# Side-chain swaps in a minibinder against a DUF6950 protein

Our target is a DUF6950 domain-containing protein from Hyphomicrobiales.

Target sequence: MQRLCDWPARLHAFIDQVKRSSHRYGTQDCLVGFAFGAVTALTGEDPAALYRGRYDTAKGALRVMREAGHANLADLVASHLPEIHVSRARLGDLAAIPDGSPFGFALGIVNGERLLVMREDGLGTTDFTAATRAFRVG

Starting binder: SSEEDEELEEIFKALLRAMNRIVDALAEARGGSESSEELEDIAIALYEALRDVYKEMKRRRRERERQ

Predicted structure:
């Protein structure tokens, strides 16, 4: 997949939209609404389509991930996007942060020295050095 | 108190260790089996407990910072 020619503006608009959104499993969560939402904003491809609406609880999310054959959320992302070394991540790429959840990881969007991270209580930031895996978007 | 905060941190660590064991067991189990469903239920219960403990740890931190 390739980034659209106006991807910086699309990323900015997407982040503004997410700031105003509430967390919802299956539609506006760290995978479907955030990480893969960013992929759609940057490239026009919609990897979230395989998962959107298939769950509406954390238990449902865990089941869908495992039924898709993935032990954790980073492996799920790796099945859709090229995995890269964290030092090669750039603005708009994805990163995964170990988080102690049953999904193993939270997902973030690289924004300079910070990661934008969607949590159940909303959009936040954390230091990029928390990331252990990264994924190329376009 | 700092002693109560330390006890809460130890509870959080114990729950996290339990979660890690459940996640490992899930990785070995086949998806859709009845045993994996029980492990999933346990994982979600631990996740809810971790969130509750974490929220209380943050509340106590904010209380200390106000003093």
């Amino acid at each position: 997949m390739q980034r659209l020619c106006d991807w910086p503006a699309r990323l900015h608009a997407f982040i503004d939209q997410v700031k105003r959104s509430s967390h919802r499993y299956g539609t506006q969560d760290c995978l479907v609404g955030f990480a893969f939402g960013a992929v759609t904003a940057l490239t026009g491809e919609d990897p979230a389509a395989l998962y959107r609406g298939r769950y509406d609880t954390a238990k449902g999310a865990l089941r869908v991930m495992r039924e898709a054959g993935h032990a954790n959320l980073a492996d799920l992302v790796a099945s859709h996007l090229p995995e890269i070394h964290v030092s090669r991540a750039r603005l708009g790429d994805l990163a995964a942060i170990p988080d102690g959840s049953p999904f193993g990881f939270a997902l973030g969007i690289v924004n300079g020295e910070r990661l934008l991270v969607m949590r159940e209580d909303g959009l936040g930031t954390t230091d990029f050095t928390a990331a252990t895996r990264a994924f190329r978007v376009g | 108190s700092s002693e109560e905060d330390e006890e809460l941190e130890e509870i959080f660590k114990a729950l996290l260790r339990a979660m890690n064991r459940i996640v490992d067991a899930l990785a070995e189990a086949r998806g859709g089996s009845e045993s994996s469903e029980e492990l999933e239920d346990i994982a979600i219960a631990l996740y809810e407990a971790l969130r509750d403990v974490y929220k209380e740890m943050k509340r106590r931190r904010r209380e200390r910072e106000r003093q």

The structures here are all computer models, so every effect on binding is a prediction rather than a measurement.

## L16S + L26D + E37Q

We begin with L16S + L26D + E37Q, and predicted binding is much weaker. In the starting binder, L16 rests against target G100, L26 meets target R66 through both nonpolar contact and a backbone hydrogen bond, and E37 just grazes target K59 and R63. The new design has no reliable placement. Making two helix 1 leucines polar could cost both contact and fold stability, but we cannot separate the three swaps. The start remains our best so far, the incumbent.

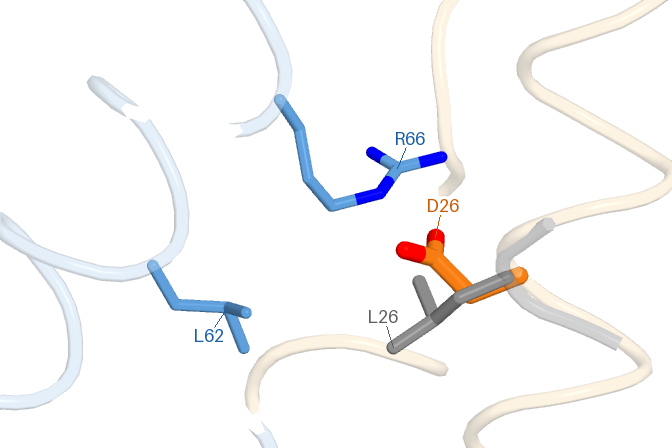
L26D is overlaid on the earlier pose near target L62 and R66, with the old side chain gray, the new one orange and target residues blue. Throughout, dashed lines are the polar contacts of just the one model drawn; only those that persist from model to model count as bonds in the text.

## R30Y + E40Q

R30Y + E40Q also makes predicted binding much weaker. The binder's loop residue R30 only brushes target R66, whereas E40, on helix 2, lies against target L62 and forms salt bridges to R63 and R66. Glutamine keeps the size of glutamate but loses the charge. That could explain why the model cannot settle on a pose, although the tyrosine may contribute.

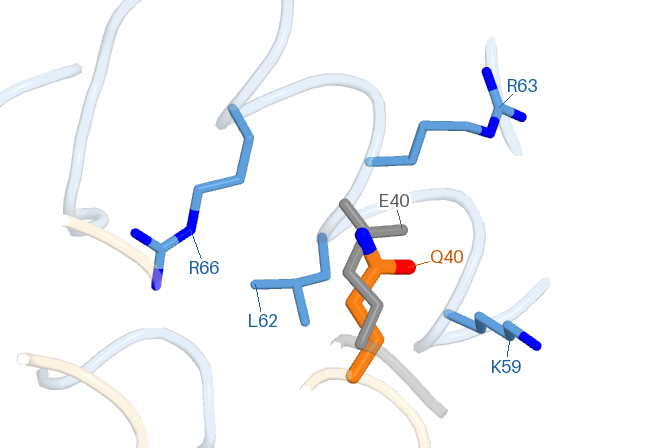
E40Q is shown with target K59, L62, R63 and R66.

## I44V + Y47W + K58R

With I44V + Y47W + K58R, predicted binding is weaker. On helix 2, valine still touches target A58 and K59, as isoleucine does, and tryptophan takes over the tyrosine's contacts with target S101 and P102. Binder position 58 loses a marginal contact with target D121. So little changes that the contacts do not explain the decline.

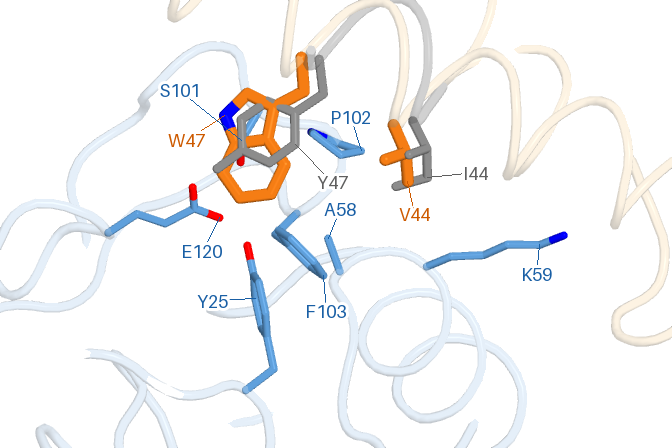
Y47W and I44V appear with target residues including A58, K59, S101 and P102.

## S36A + A43F + R51K

Next comes S36A + A43F + R51K, and predicted binding is far weaker, with no dependable pose. In the incumbent, S36 sits at the edge of target R66, A43 skims target L62 and P102, and R51 forms a salt bridge with target E120. Lysine preserves that positive charge. Phenylalanine is a big jump from alanine, so crowding at binder position 43 is a plausible but unisolated cause.

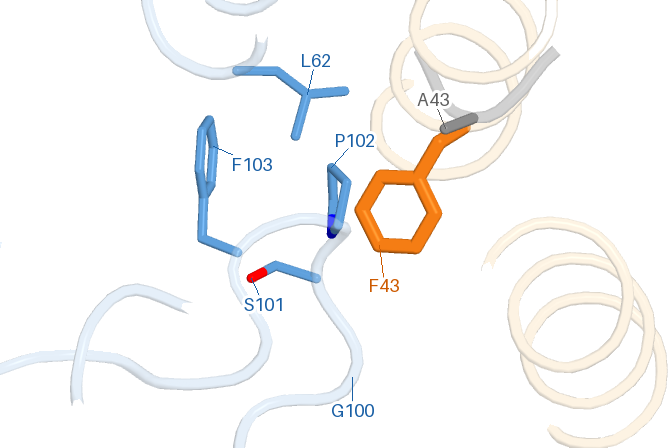
A43F is superimposed on the earlier pose, beside target L62 and the loop from G100 to F103.

## Y47F

Now a single swap, Y47F, which gives weaker predicted binding. The binder's tyrosine lies against target S101 and P102. Phenylalanine removes only the hydroxyl, yet the pose becomes uncertain. No hydrogen bond is apparent for that hydroxyl, so we can only infer that the extra reach or polarity suits this site.

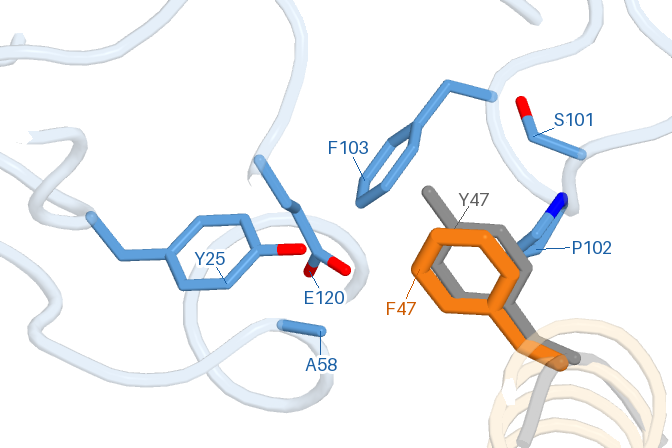
Y47F is shown among target residues including S101, P102 and E120.

## I44L

For I44L, predicted binding is much weaker. The binder's isoleucine fits against target A58 and K59, and with leucine there the model finds no convincing arrangement. The two are equally large and similarly hydrophobic, but they branch at different carbons. This suggests that the shape of the side chain matters here.

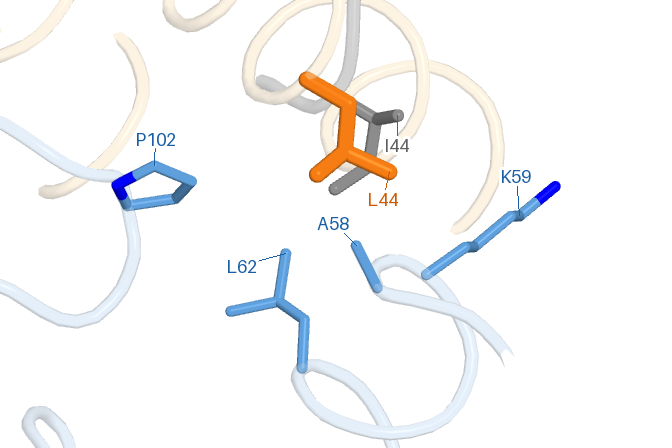
I44L sits beside target A58, K59, L62 and P102.

## R30Q + L50H + K58R

R30Q + L50H + K58R comes out weaker in predicted binding. Binder positions 30 and 50 lose their faint contacts with target R66 and G100, respectively. Meanwhile, binder R58 gains a salt bridge to target D121, and Y47 picks up target A58. Those gains would not lead us to expect a decline. Perhaps histidine disturbs the binder's own packing, but that is a guess.

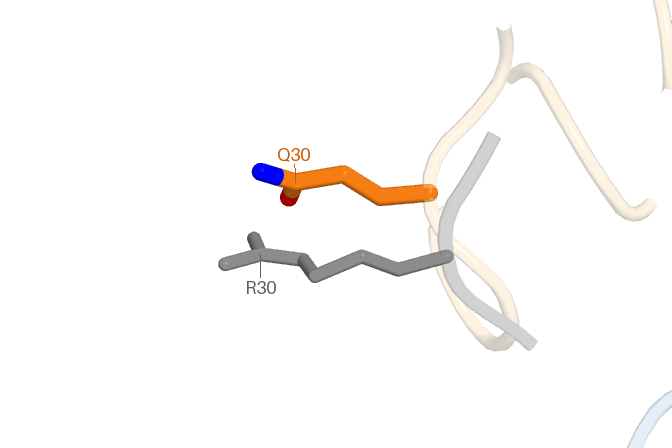
R30Q is shown with no target residue near enough to draw.

## L26M + Y47N

When we make L26M + Y47N, predicted binding is much weaker, and the binder has no trustworthy pose. Methionine replaces the leucine beside target R66 with a more flexible nonpolar chain. Asparagine removes the entire ring that covers target S101 and P102. Aromatic rings often sit well against proline, so that loss is the likelier cause, though the swaps come together.

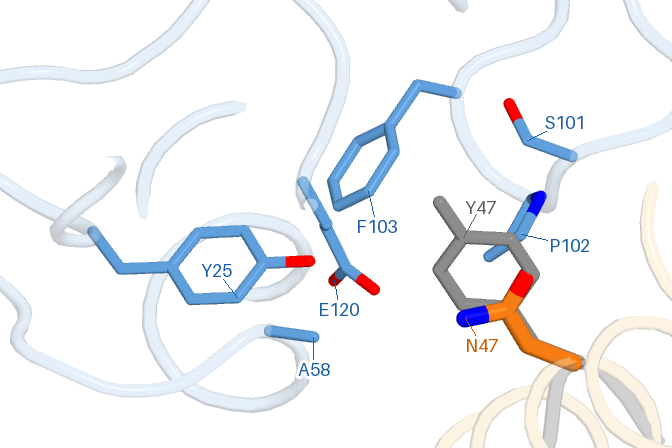
Y47N is placed on the earlier pose, near target residues including S101 and P102.

## E40D

E40D alone leaves predicted binding far weaker. Aspartate keeps the negative charge but is one carbon shorter, and the complex loses its well-defined pose. The binder's glutamate apparently needs its full length to lie along target L62 while reaching R63 and R66. The starting binder is still the incumbent.

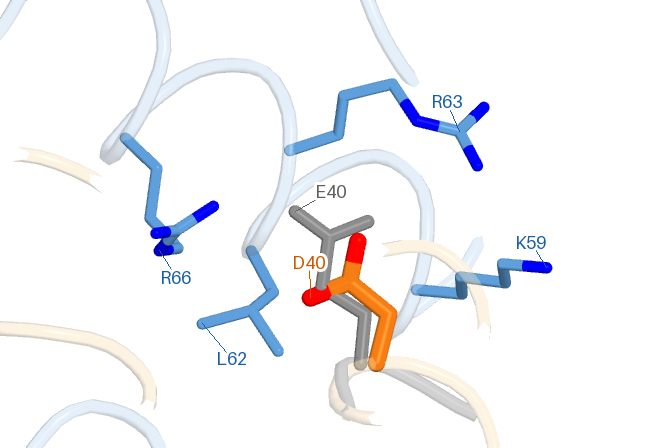
E40D is overlaid on the earlier pose with target K59, L62, R63 and R66.

## V23R

With V23R, predicted binding is stronger. The valine on helix 1 simply touches target P102. Arginine keeps that contact, extends to target G104 and donates a hydrogen bond to the backbone of P102. Binder A43 also settles against that proline. Arginine probably suits this loop because it combines a nonpolar stem with a tip that can reach backbone carbonyls. This design becomes the incumbent.

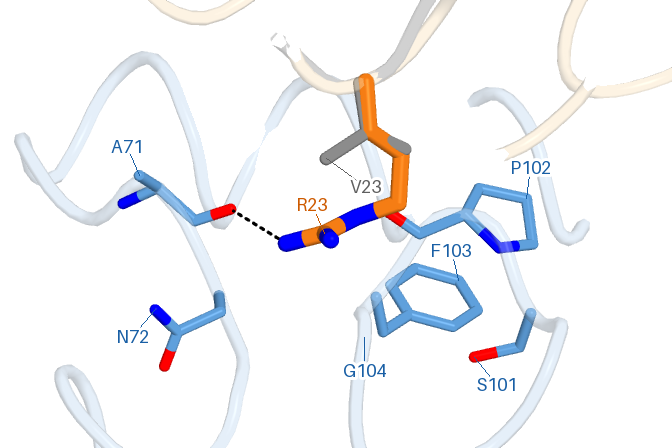
V23R is shown with target A71, N72 and the loop from S101 to G104.

## E37D + R51K

Building on that, E37D + R51K gives stronger predicted binding. In the incumbent, E37 forms a salt bridge with target R63; the shorter aspartate bridges to both K59 and R63. Binder K51 keeps the arginine's contact and salt bridge with target E120, and binder E40 gains contact with target K59. Better pairing with the target's basic helix may account for the gain, though neither swap is isolated. We carry both forward.

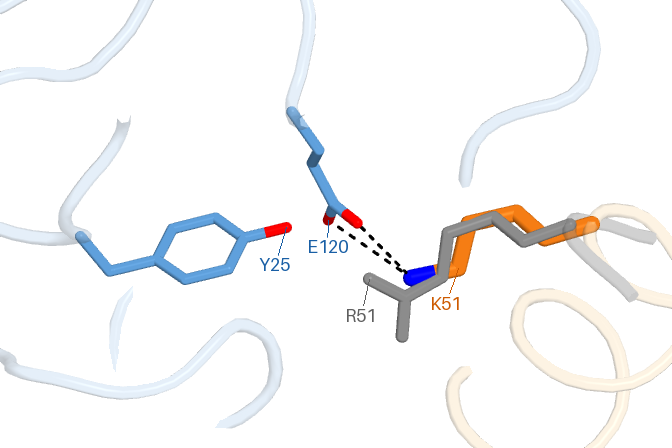
R51K appears with target Y25 and E120.

## M19A + K51E

Predicted binding is much weaker for M19A + K51E. The methionine on helix 1 lies against target S101 and P102, and alanine removes most of that side chain. Glutamate at binder position 51 puts a negative charge where lysine pairs with target E120. Either lost contact or repulsion could explain why no credible pose emerges.

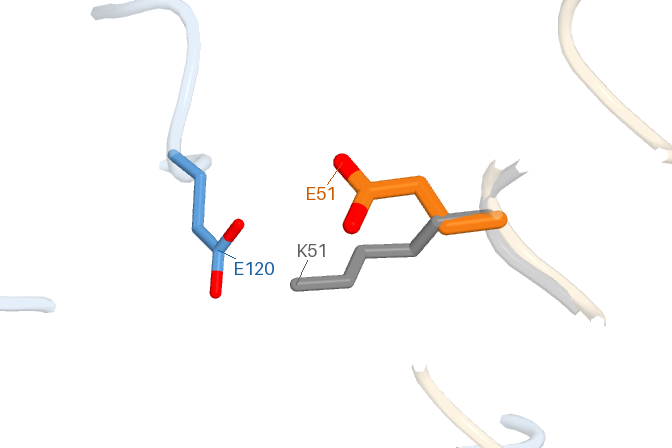
K51E is superimposed on the earlier pose next to target E120.

## A29Q + D37Y + Y47N

A29Q + D37Y + Y47N yields far weaker predicted binding. Binder Q29 keeps the backbone hydrogen bond to target R66, which needs no particular side chain. But Y37 merely leans on target R63, giving up both salt bridges, and N47 touches target P102 without S101. The pose shifts: binder R23 loses its hydrogen bonds to the backbone of target A71 and P102, and E40 loses contact with target K59. The damage probably reflects several losses together.

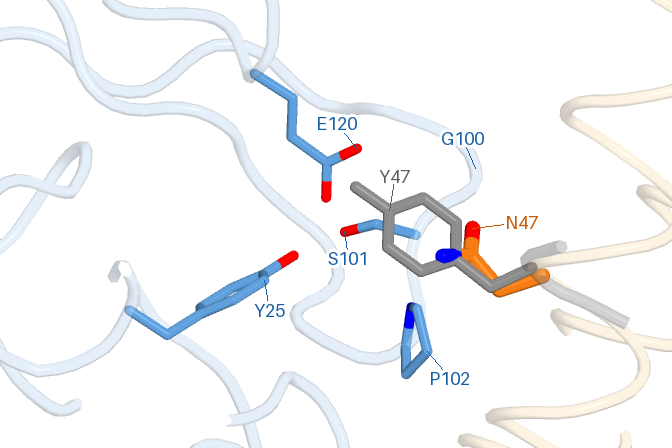
Y47N is shown with target Y25, G100, S101, P102 and E120.

## E6R + G31V + Y47W

For E6R + G31V + Y47W, predicted binding is stronger, and all three swaps enter the incumbent. Binder position 6 has no lasting target contact before or after. In the binder's loop, glycine scarcely reaches target R66, while valine nestles against R66 and E67. Tryptophan retains the contacts with target S101 and P102.

Elsewhere, binder E40 and D41 gain close contact with target R63 and K59, respectively. Binder R23 slips away from target G104, and K51 keeps only its salt bridge to target E120. The valine's added surface is an appealing explanation, but it is not isolated. Y47W also appeared in an earlier design with weaker predicted binding, so we can say only that tryptophan is compatible with this site.

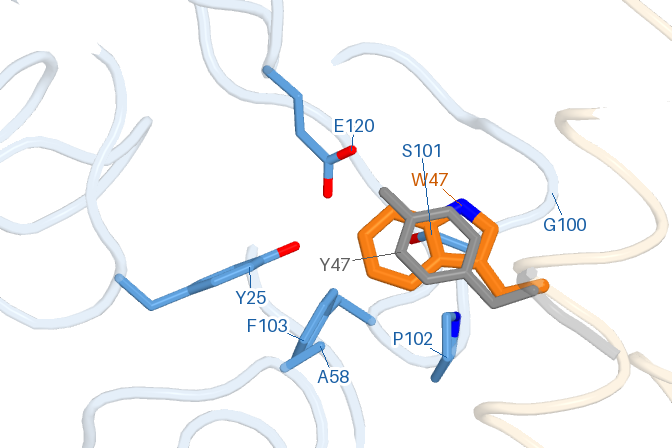
Y47W is shown among target residues including A58, S101, P102 and E120.

## L26W

L26W makes predicted binding weaker. The tryptophan keeps leucine's contact and backbone hydrogen bond with target R66 and adds target L62, M65 and A71, while binder I44 also reaches L62. However, target R66 loses its salt bridge with binder E40 and its hydrogen bond with binder S36. Binder E40 also loses close contact with target R63, and binder E48 comes near the like-charged target E120. The bulky ring seems to buy surface at the expense of the polar network.

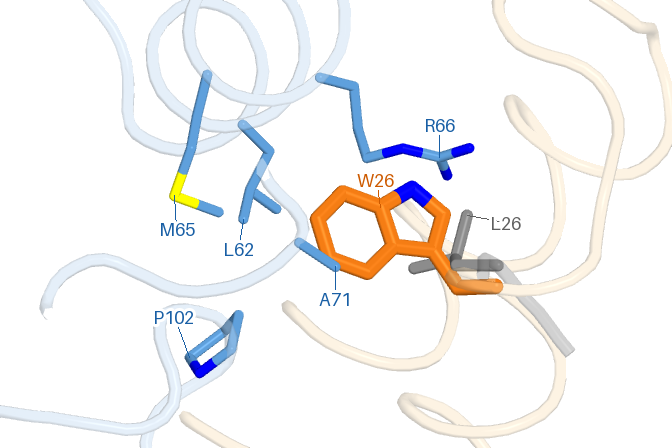
L26W appears with target L62, M65, R66, A71 and P102.

## D41E + I44E

With D41E + I44E, predicted binding is much weaker. Binder E41 preserves aspartate's contact and salt bridge with target K59. But E44 only grazes K59 and no longer covers target A58. Binder D37 loses its bridge to K59, and R23 trades its hydrogen bond to the backbone of target P102 for one to S101, regaining contact with G104. A charge in place of a snug hydrophobic side chain is the likelier problem, though both swaps may matter.

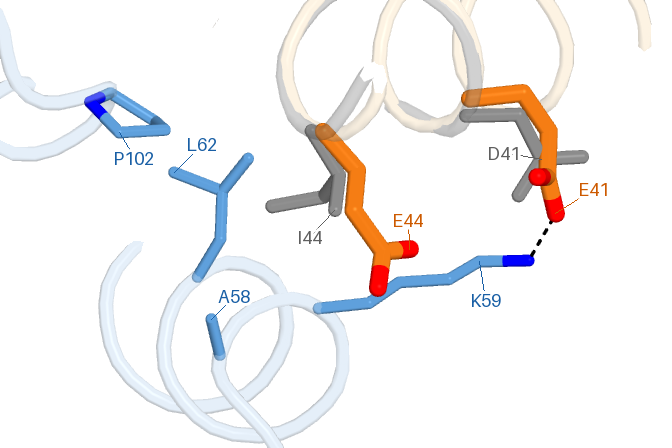
I44E and D41E are shown with target A58, K59, L62 and P102.

## The resulting binder

The best design overall carries E6R + V23R + G31V + E37D + Y47W + R51K. Its predicted binding is much stronger than the start's, and its interface is modelled with confidence.

Final binder: SSEEDRELEEIFKALLRAMNRIRDALAEARVGSESSDELEDIAIALWEALKDVYKEMKRRRRERERQ

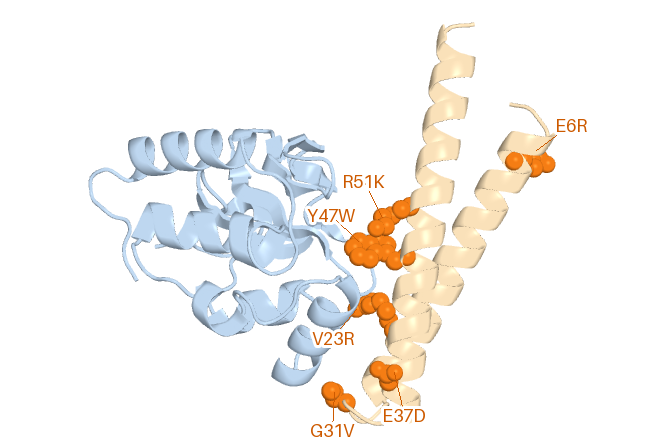
The whole final complex shows the target in pale blue and the binder in pale orange, with side chains that differ from the start as orange spheres.

## What this target wants

The predictions favor acidic side chains facing the target's K59, R63 and R66: aspartate at binder positions 37 and 41, and a full-length glutamate at 40. Beside them, isoleucine at binder 44 covers target A58 and K59. Target R66 also takes hydrogen bonds from binder S36 and the backbones of L26 and A29, with V31 alongside.

Around target S101 and P102, the models favor methionine at binder 19, a small residue at 43, and tyrosine or tryptophan at 47, although only 47 is tested alone. Arginine at binder 23, which bonds to the backbone of target A71 and P102, is the one gain traced to a single swap. Binder 51 appears best kept positive, opposite target E120.

The predictions argue against shortening binder E40, changing I44 to leucine, stripping the hydroxyl from Y47 or putting tryptophan at 26. From the combined swaps, and so less firmly, they also discourage neutralizing 37 or 40, enlarging 43, placing a charge at 44, removing the ring at 47 and reversing the charge at 51.